User: How can a binder cover a site that mixes aromatic rings with charged side chains and backbone groups able to hydrogen-bond? The target is a DUF1801 domain-containing protein from a Nitrososphaerota archaeon, and the design is a 92-residue minibinder.

Target: MDCRGVESVSDPRKDVNQLLKTYDPRVSELAQKLRKLVKKTLPDAVETVKWGNPMYLLDGKNLAWIVGYSDHADLGFFVGAKLDSKLLEGTGKGIRHIKVRNEDDIKEAEFVRLLKEAAKLV

Starting binder: EKLQKYKLEIGAADLVVVRNLDTELFYMVEAEDLDELDPDAFSMTREEFKDRVKNLFKYYGADSYRLTPIDDDEGDGEVEVVYFEDFDDFLQ

Folding the sequences together gives this model.
């Protein structure tokens, strides 16, 4: 299927491709790489738009999100406090994120490990 | 800790913006999640907040948003319509 998994293709609020196109081109490319990594790593996760961001849910529970800023993108983890990586930032009760400013910041093996670990903990 | 809360309506989005007056950090979530969130978890700088709002304007093709102060003793405040070029001064 070359369309979104959601059948409501006319609702821009739920179209992650349309949302990512609103970022600056360089950041949009980084966000698309993060998106592809999440979808490849967790094919059963539901992708939607929440809080104006790409959001990923597993079994109805918040798992991860992506957000684009002017010069970087974040990959966020709702159970981040239970994960172990020097790349994780934040001080909240559970939520942590990783900042990605360029392609070299996309530590694919580490991100895959973190996504799989997070999926077991949600 | 002093928090200001606003209802933000931009295009089809209906969000709550929280500003921490002590740190000048912001976060933006849907109202149903507000009581569950740690403000520091989604905190962003003023410039990061501006980036997100700018992207939402592009996404919805909007040129303004409606902002309604909430969480004061008088309940919801008056609705304000804020144009994109003016939102920086409004949140000072």
């Amino acid at each position: 299927m070359d369309c979104r998994g959601v059948e409501s293709v006319s609702d821009p609020r739920k179209d992650v491709n349309q949302l990512l196109k609103t970022y600056d081109p360089r950041v949009s490319e980084l966000a698309q790489k993060l998106r592809k990594l999440v979808k490849k790593t967790l094919p059963d996760a539901v992708e939607t738009v929440k809080w104006g961001n790409p959001m990923y849910l597993l079994d109805g529970k918040n798992l991860a999100w992506i957000v684009g800023y002017s010069d970087h993108a974040d990959l966020g983890f709702f159970v981040g406090a239970k994960l172990d990586s020097k790349l994780l930032e934040g001080t909240g009760k559970g939520i942590r994120h990783i900042k990605v400013r360029n392609e070299d910041d996309i530590k694919e093996a580490e991100f895959v490990r973190l996504l799989k670990e997070a999926a077991k903990l949600v | 800790e002093k928090l200001q809360k606003y209802k933000l309506e931009i295009g089809a989005a209906d969000l709550v913006v929280v500003r921490n007056l002590d740190t000048e950090l912001f976060y933006m979530v849907e109202a149903e999640d507000l009581d569950e969130l740690d403000p520091d978890a989604f905190s962003m700088t003023r410039e990061e907040f501006k980036d997100r709002v700018k992207n939402l304007f592009k996404y919805y093709g909007a040129d303004s948003y409606r902002l309604t102060p909430i969480d004061d003793d008088e309940g919801d405040g008056e609705v304000e319509v804020v144009y994109f070029e003016d939102f920086d001064d409004f949140l000072q």

Reply: It has to combine nonpolar packing with well-placed polar groups. The starting binder gathers strand and loop residues around the target's Trp51, and lays a helix across the target's Tyr69, Ser70 and Thr22. All structures and outcomes here are computed predictions, with no experiment behind them.

User: Would D33S, D38E and N55K together hurt how this binder sticks to the target?

Reply: Yes, they are predicted to hurt, so the starting design stays. The binder's loop residue Asp33 forms a salt bridge with target Lys50 and a hydrogen bond with Trp51, while its helix residue Asn55 bonds to the backbone of target Gly68. Binder Asp38 only grazes the target. Losing those bonds may be the cost, but the variant cannot be placed reliably.

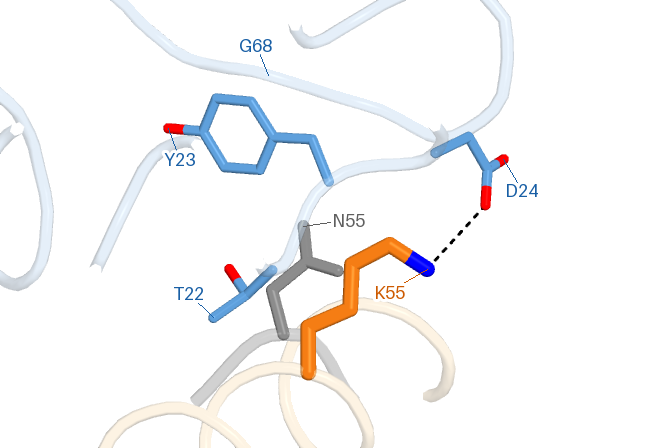
N55K is shown with the old side chain gray, the new one orange, and target Thr22, Tyr23 and Gly68 blue. Here and below, any dashes link polar atoms that lie close in one sampled model; the text follows the consensus of the predictions, so the two can differ.

User: Tell me whether A12V with Y59F affects binding.

Reply: It doesn't appear to in the predictions, and neither swap is kept. At binder loop position 12, valine meets target Arg13 as alanine does. In the binder's helix, Phe59 lacks the hydroxyl that bonds to the backbone of target Pro12 and Arg13, but still lies against Gln18, Leu19 and Thr22 and adds Val49. This suggests those hydrogen bonds are dispensable.

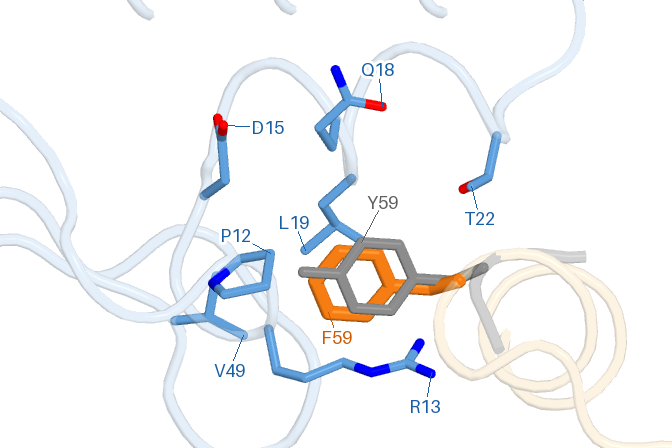
Y59F is shown among target Pro12, Arg13, Gln18, Leu19, Thr22 and Val49.

User: Compare the E48L, R52T and K58L variant with the best design so far: which binds more tightly?

Reply: The best design so far is predicted to. Along its helix, Glu48 rests against target Tyr69 and His72, Arg52 bonds to target Asn53 and the Trp51 backbone, and Lys58 bonds to the backbone of target Thr22. The replacements probably cannot maintain this polar network, though the variant's position is uncertain.

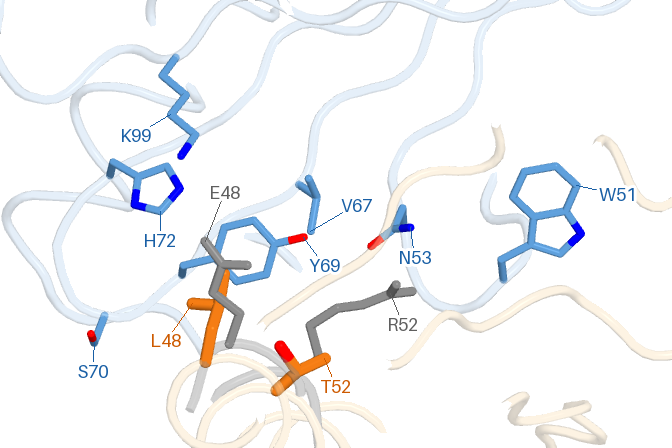
R52T and E48L are overlaid on the earlier design's pose, near target Trp51, Asn53, Tyr69 and His72.

User: Could Y59L alone give the binder a tighter hold?

Reply: No, the predicted hold stays similar, and the starting design remains. Binder Leu59 gives up the tyrosine's hydrogen bonds and its contact with target Leu19, but retains the other packing. Elsewhere, binder Glu48 gains a salt bridge to target Lys99, and binder Leu15 leaves target Trp51. Position 59 apparently does not need a ring.

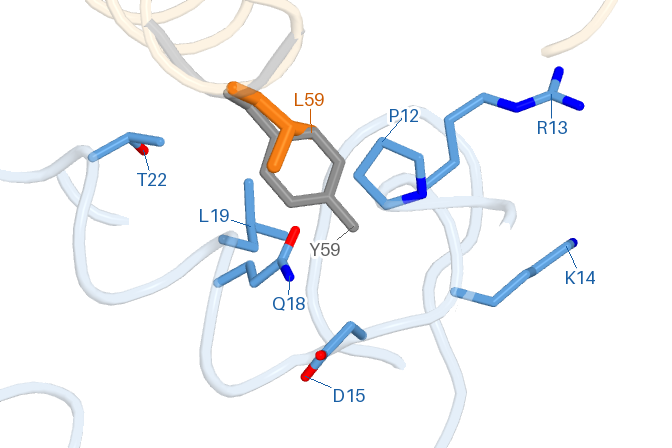
Y59L is shown beside target Pro12, Arg13, Gln18, Leu19 and Thr22.

User: Does combining F42Y, D51Q and Y59I weaken or strengthen the association?

Reply: It is predicted to weaken it, so these swaps are dropped. The binder's loop residue Phe42 sits among target Trp51, Trp65, Phe78 and Ile95, where a hydroxyl may be unwelcome. In the binder's helix, glutamine could disturb Asp51's bonds to target Ser70, and the branched Ile59 may fit poorly. With no dependable model of the complex, these remain guesses.

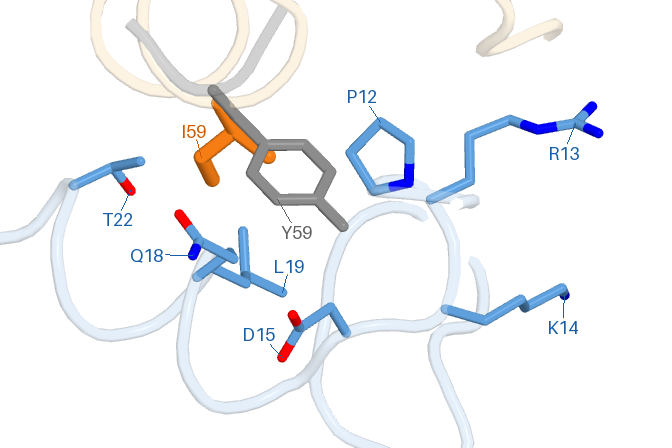
Y59I is overlaid on the earlier design's pose, beside target Arg13, Gln18, Leu19 and Thr22.

User: Would you expect F42P, Y59L and Y65L to destabilise the complex?

Reply: No, the complex is expected to be stabilised, and this becomes the best design so far. Binder Pro42 keeps nonpolar contact with target Trp51, Trp65 and Phe78, and may stiffen its loop. Binder Leu59 meets target Pro12, Arg13 and Thr22, while strand position 65 has no lasting contact before or after. Binder Glu30 and Tyr60 gain polar links to target Arg13 and Asp11 respectively, though binder Asp33 loses its salt bridge. Y59L alone changes little, but no single swap can take the credit.

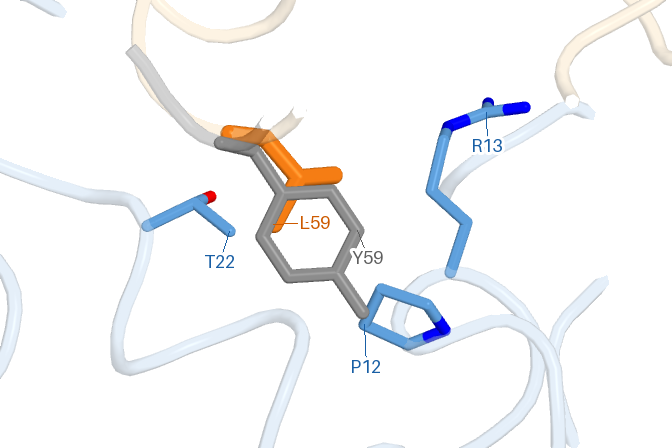
Y59L is shown near target Pro12, Arg13 and Thr22, with the old binder overlaid on the new pose.

User: Would D51L and R52V hurt how this new design sticks?

Reply: Yes, they are predicted to hurt, and are not kept. Binder Asp51 hydrogen-bonds to target Ser70, and binder Arg52 to target Asn53. Hydrocarbon side chains can make neither link, which may be why the variant finds no clear seat.

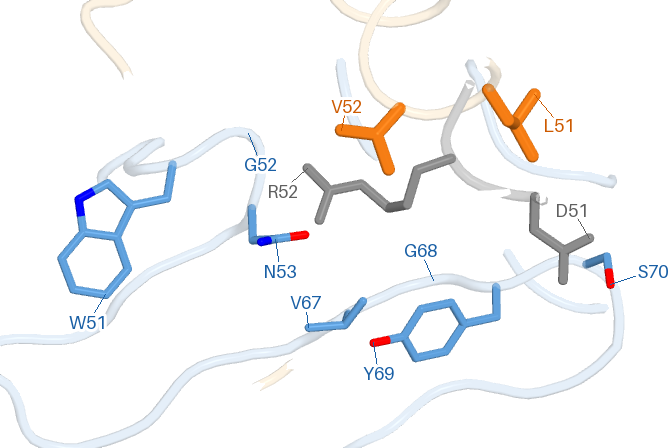
R52V and D51L are shown near target Trp51, Asn53, Tyr69 and Ser70.

User: Tell me whether E48G affects binding.

Reply: It seems to: predicted binding weakens, so glutamate stays. Binder Glu48 lies against target Tyr69 and hydrogen-bonds to His72, whereas glycine only brushes Tyr69. Removing a negative charge near target Asp74 apparently does not make up for that, and glycine may also loosen the helix.

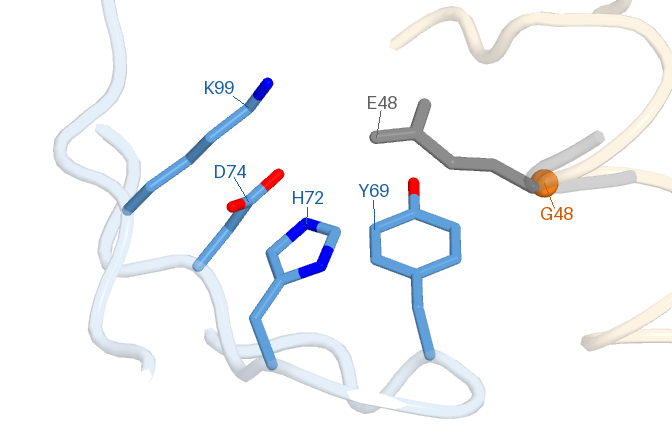
E48G is shown with target Tyr69, His72, Asp74 and Lys99.

User: Which binds more tightly, the L25K, M28Q and E48T variant or the best design so far?

Reply: The best design so far, by a wide predicted margin. The binder's strand residues Leu25 and Met28 have little or no target contact, but might support its fold. Threonine is probably too short to replace binder Glu48 against target His72. The variant's placement is unresolved, and the trial cannot separate these effects.

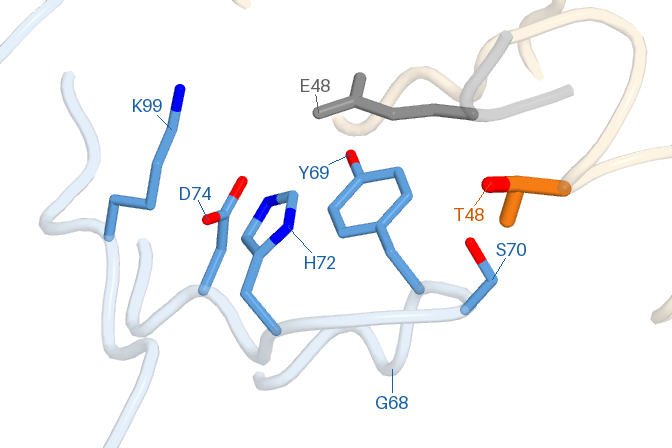
E48T is shown near target Tyr69, Ser70, His72, Asp74 and Lys99.

User: Could E36M with D40N give a tighter hold?

Reply: No, a looser hold is predicted, and both are dropped. In the binder's loop, Glu36 forms a salt bridge with target Lys50, and Asp40 touches target Ile95. Each swap removes a negative charge. The lost salt bridge is a plausible cause, although no trustworthy structure of the variant complex supports it.

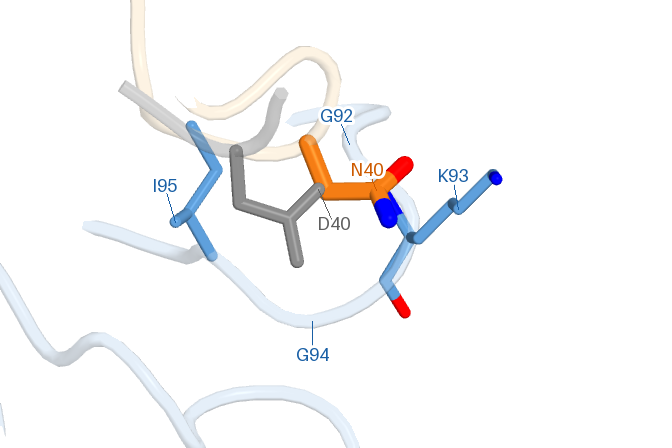
D40N is overlaid on the earlier design's pose, beside target Lys93, Gly94 and Ile95.

User: Does the M28Q, S43A and Y60L variant weaken or strengthen the association?

Reply: It weakens the modelled association and is set aside. Binder Met28 and Ser43 only skim the target, whereas binder Tyr60 bonds to target Asp11 and leans on Arg13. Leucine cannot make that bond, but the variant's binding arrangement is unclear and any of the swaps could contribute.

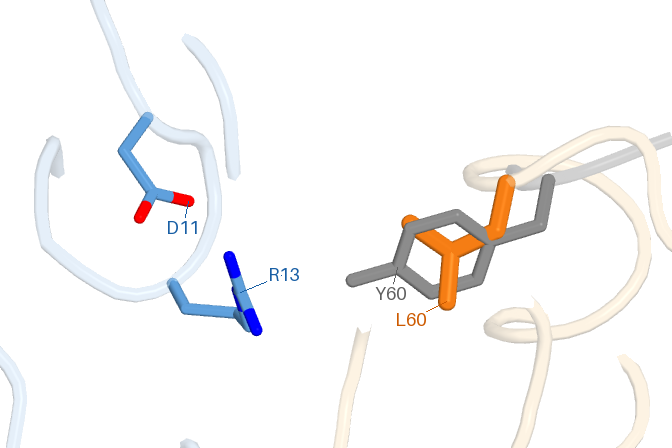
Y60L is shown with target Asp11 and Arg13.

User: Would you expect D38Y with R52K to destabilise the complex?

Reply: No, it is predicted to be greatly stabilised, and both swaps join the best design so far. Binder Lys52 keeps the bond to target Asn53, and trades packing against Tyr69 for contact with Gly52 and a bond to the Trp51 backbone. Binder position 38 loses its contact with target Trp51, while binder Asp33 settles against that residue again. The slimmer lysine may suit this target loop better, though neither swap is tried alone.

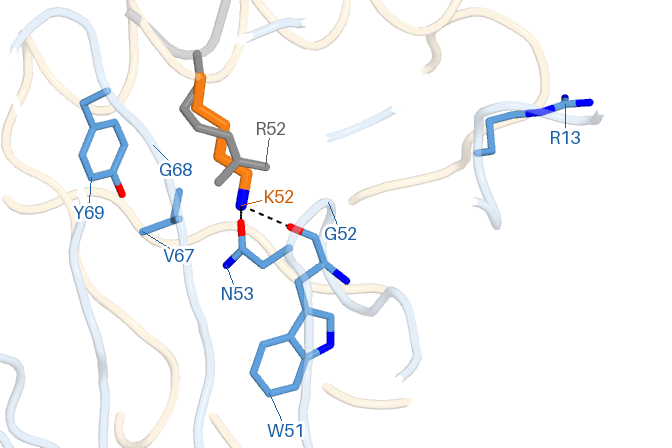
R52K is shown among target Trp51, Gly52, Asn53 and Tyr69.

User: Would L15F hurt how the binder sticks?

Reply: No, it is actually predicted to help, and it is carried forward. On the binder's strand, Leu15 makes no lasting target contact, while Phe15 reaches target Trp51, plausibly adding aromatic packing. Binder Leu37 loses contact with that tryptophan, but binder Glu36 gains it, along with a salt bridge to target Lys50 and a hydrogen bond to Asn62.

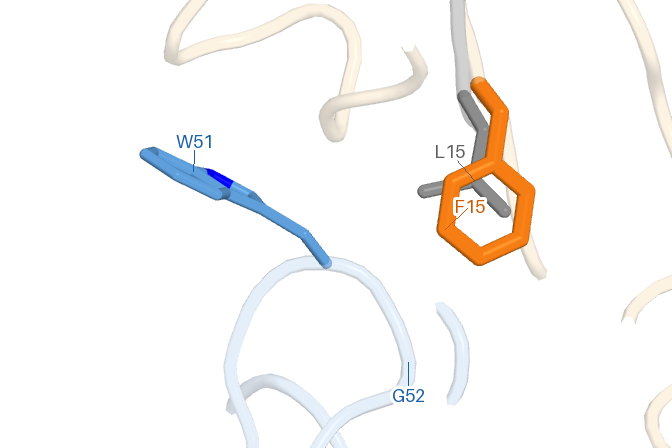
L15F is shown beside target Trp51 and Gly52.

User: Tell me whether K58W affects binding.

Reply: It seems to: predicted binding weakens sharply, so lysine stays. Both side chains touch target Thr22, but only binder Lys58 hydrogen-bonds to its backbone. A flexible amine probably suits that spot on the target's helix better than a bulky ring.

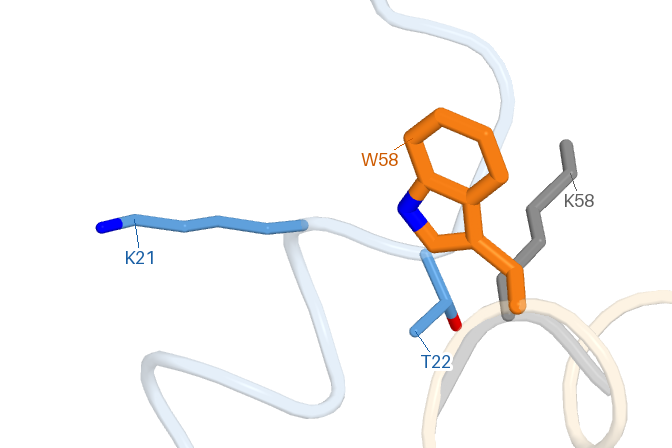
K58W is shown beside target Lys21 and Thr22.

User: Compare E48I with the best design so far: which binds more tightly?

Reply: The best design so far is predicted to bind far more tightly. Its Glu48 now has a salt bridge to target Lys99 as well as the bond to His72. Isoleucine can supply neither, which probably explains the loss, though the variant has no well-defined position on the target.

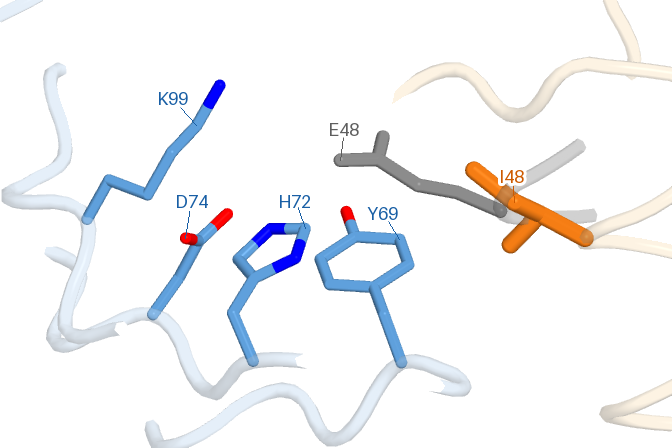
E48I is shown among target Tyr69, His72, Asp74 and Lys99.

User: Could A13S, E32N and N55H tighten the hold?

Reply: No, the computed hold stays similar, and none is kept. Binder positions 13 and 32 have no persistent target contact either way. Binder His55 exchanges asparagine's bond to the target's Gly68 backbone for one to Thr22, and adds contact with Leu19. One polar link may be standing in for the other.

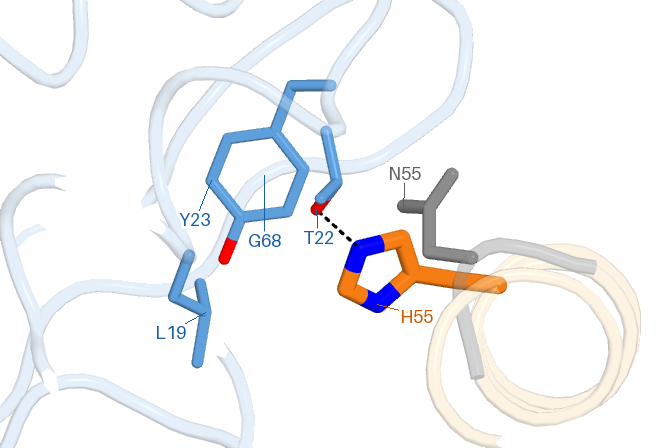
N55H is shown with target Leu19, Thr22, Tyr23 and Gly68.

User: Does combining D33G, K52Y and N55D weaken or strengthen the association?

Reply: It is predicted to weaken it greatly, so the swaps are discarded. They remove binder Asp33 and Lys52, which both hydrogen-bond to target Trp51. Aspartate also lacks the donor group that binder Asn55 presumably offers the backbone of target Gly68. These losses may add up, but the variant cannot be positioned with confidence.

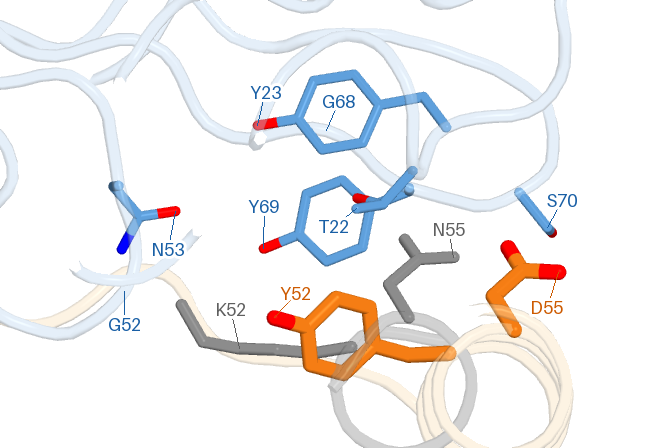
K52Y and N55D are shown near target Thr22, Tyr23, Asn53, Gly68 and Tyr69.

User: Which design is best overall, and what does this target want from a binder?

Reply: The best carries L15F, D38Y, F42P, R52K, Y59L and Y65L, and is predicted to bind far better than the start, with a confidently modelled interface.

Final binder: EKLQKYKLEIGAADFVVVRNLDTELFYMVEAEDLDELYPDAPSMTREEFKDKVKNLFKLYGADSLRLTPIDDDEGDGEVEVVYFEDFDDFLQ

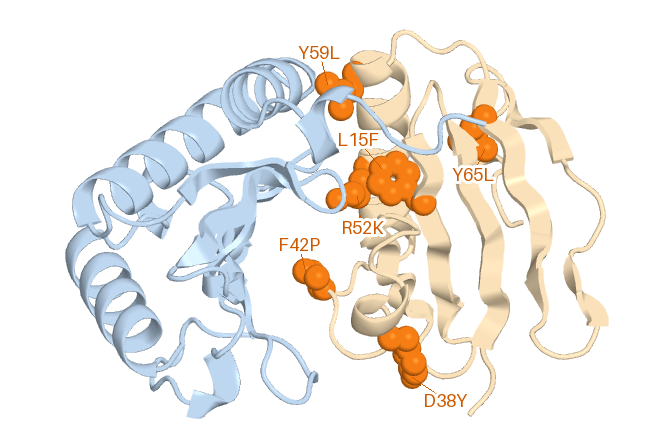
The final complex is shown with the target pale blue, the binder pale orange, and side chains that differ from the start as orange spheres.

The predictions favor surrounding the target's Trp51 with an aromatic ring at binder position 15 and compact nonpolar residues at 29, 41 and 42. Acidic side chains at binder positions 30, 33 and 36 border this patch, bonding to the tryptophan or to target Lys50.

Along the binder's helix, they favor polar side chains matched to specific partners: Glu48 for target His72 and Lys99, Asp51 for target Ser70, Lys52 for target Asn53 and the Trp51 backbone, and Lys58 for the backbone of target Thr22. There is more freedom at binder position 55, which appears to accept asparagine or histidine, and at 59, which accepts tyrosine, phenylalanine or leucine.

The clearest things to avoid are glycine or isoleucine at binder position 48 and tryptophan at 58. Less directly, the combined swaps argue against making 51 and 52 hydrophobic or stripping acidic residues from the binder's loop near target Lys50.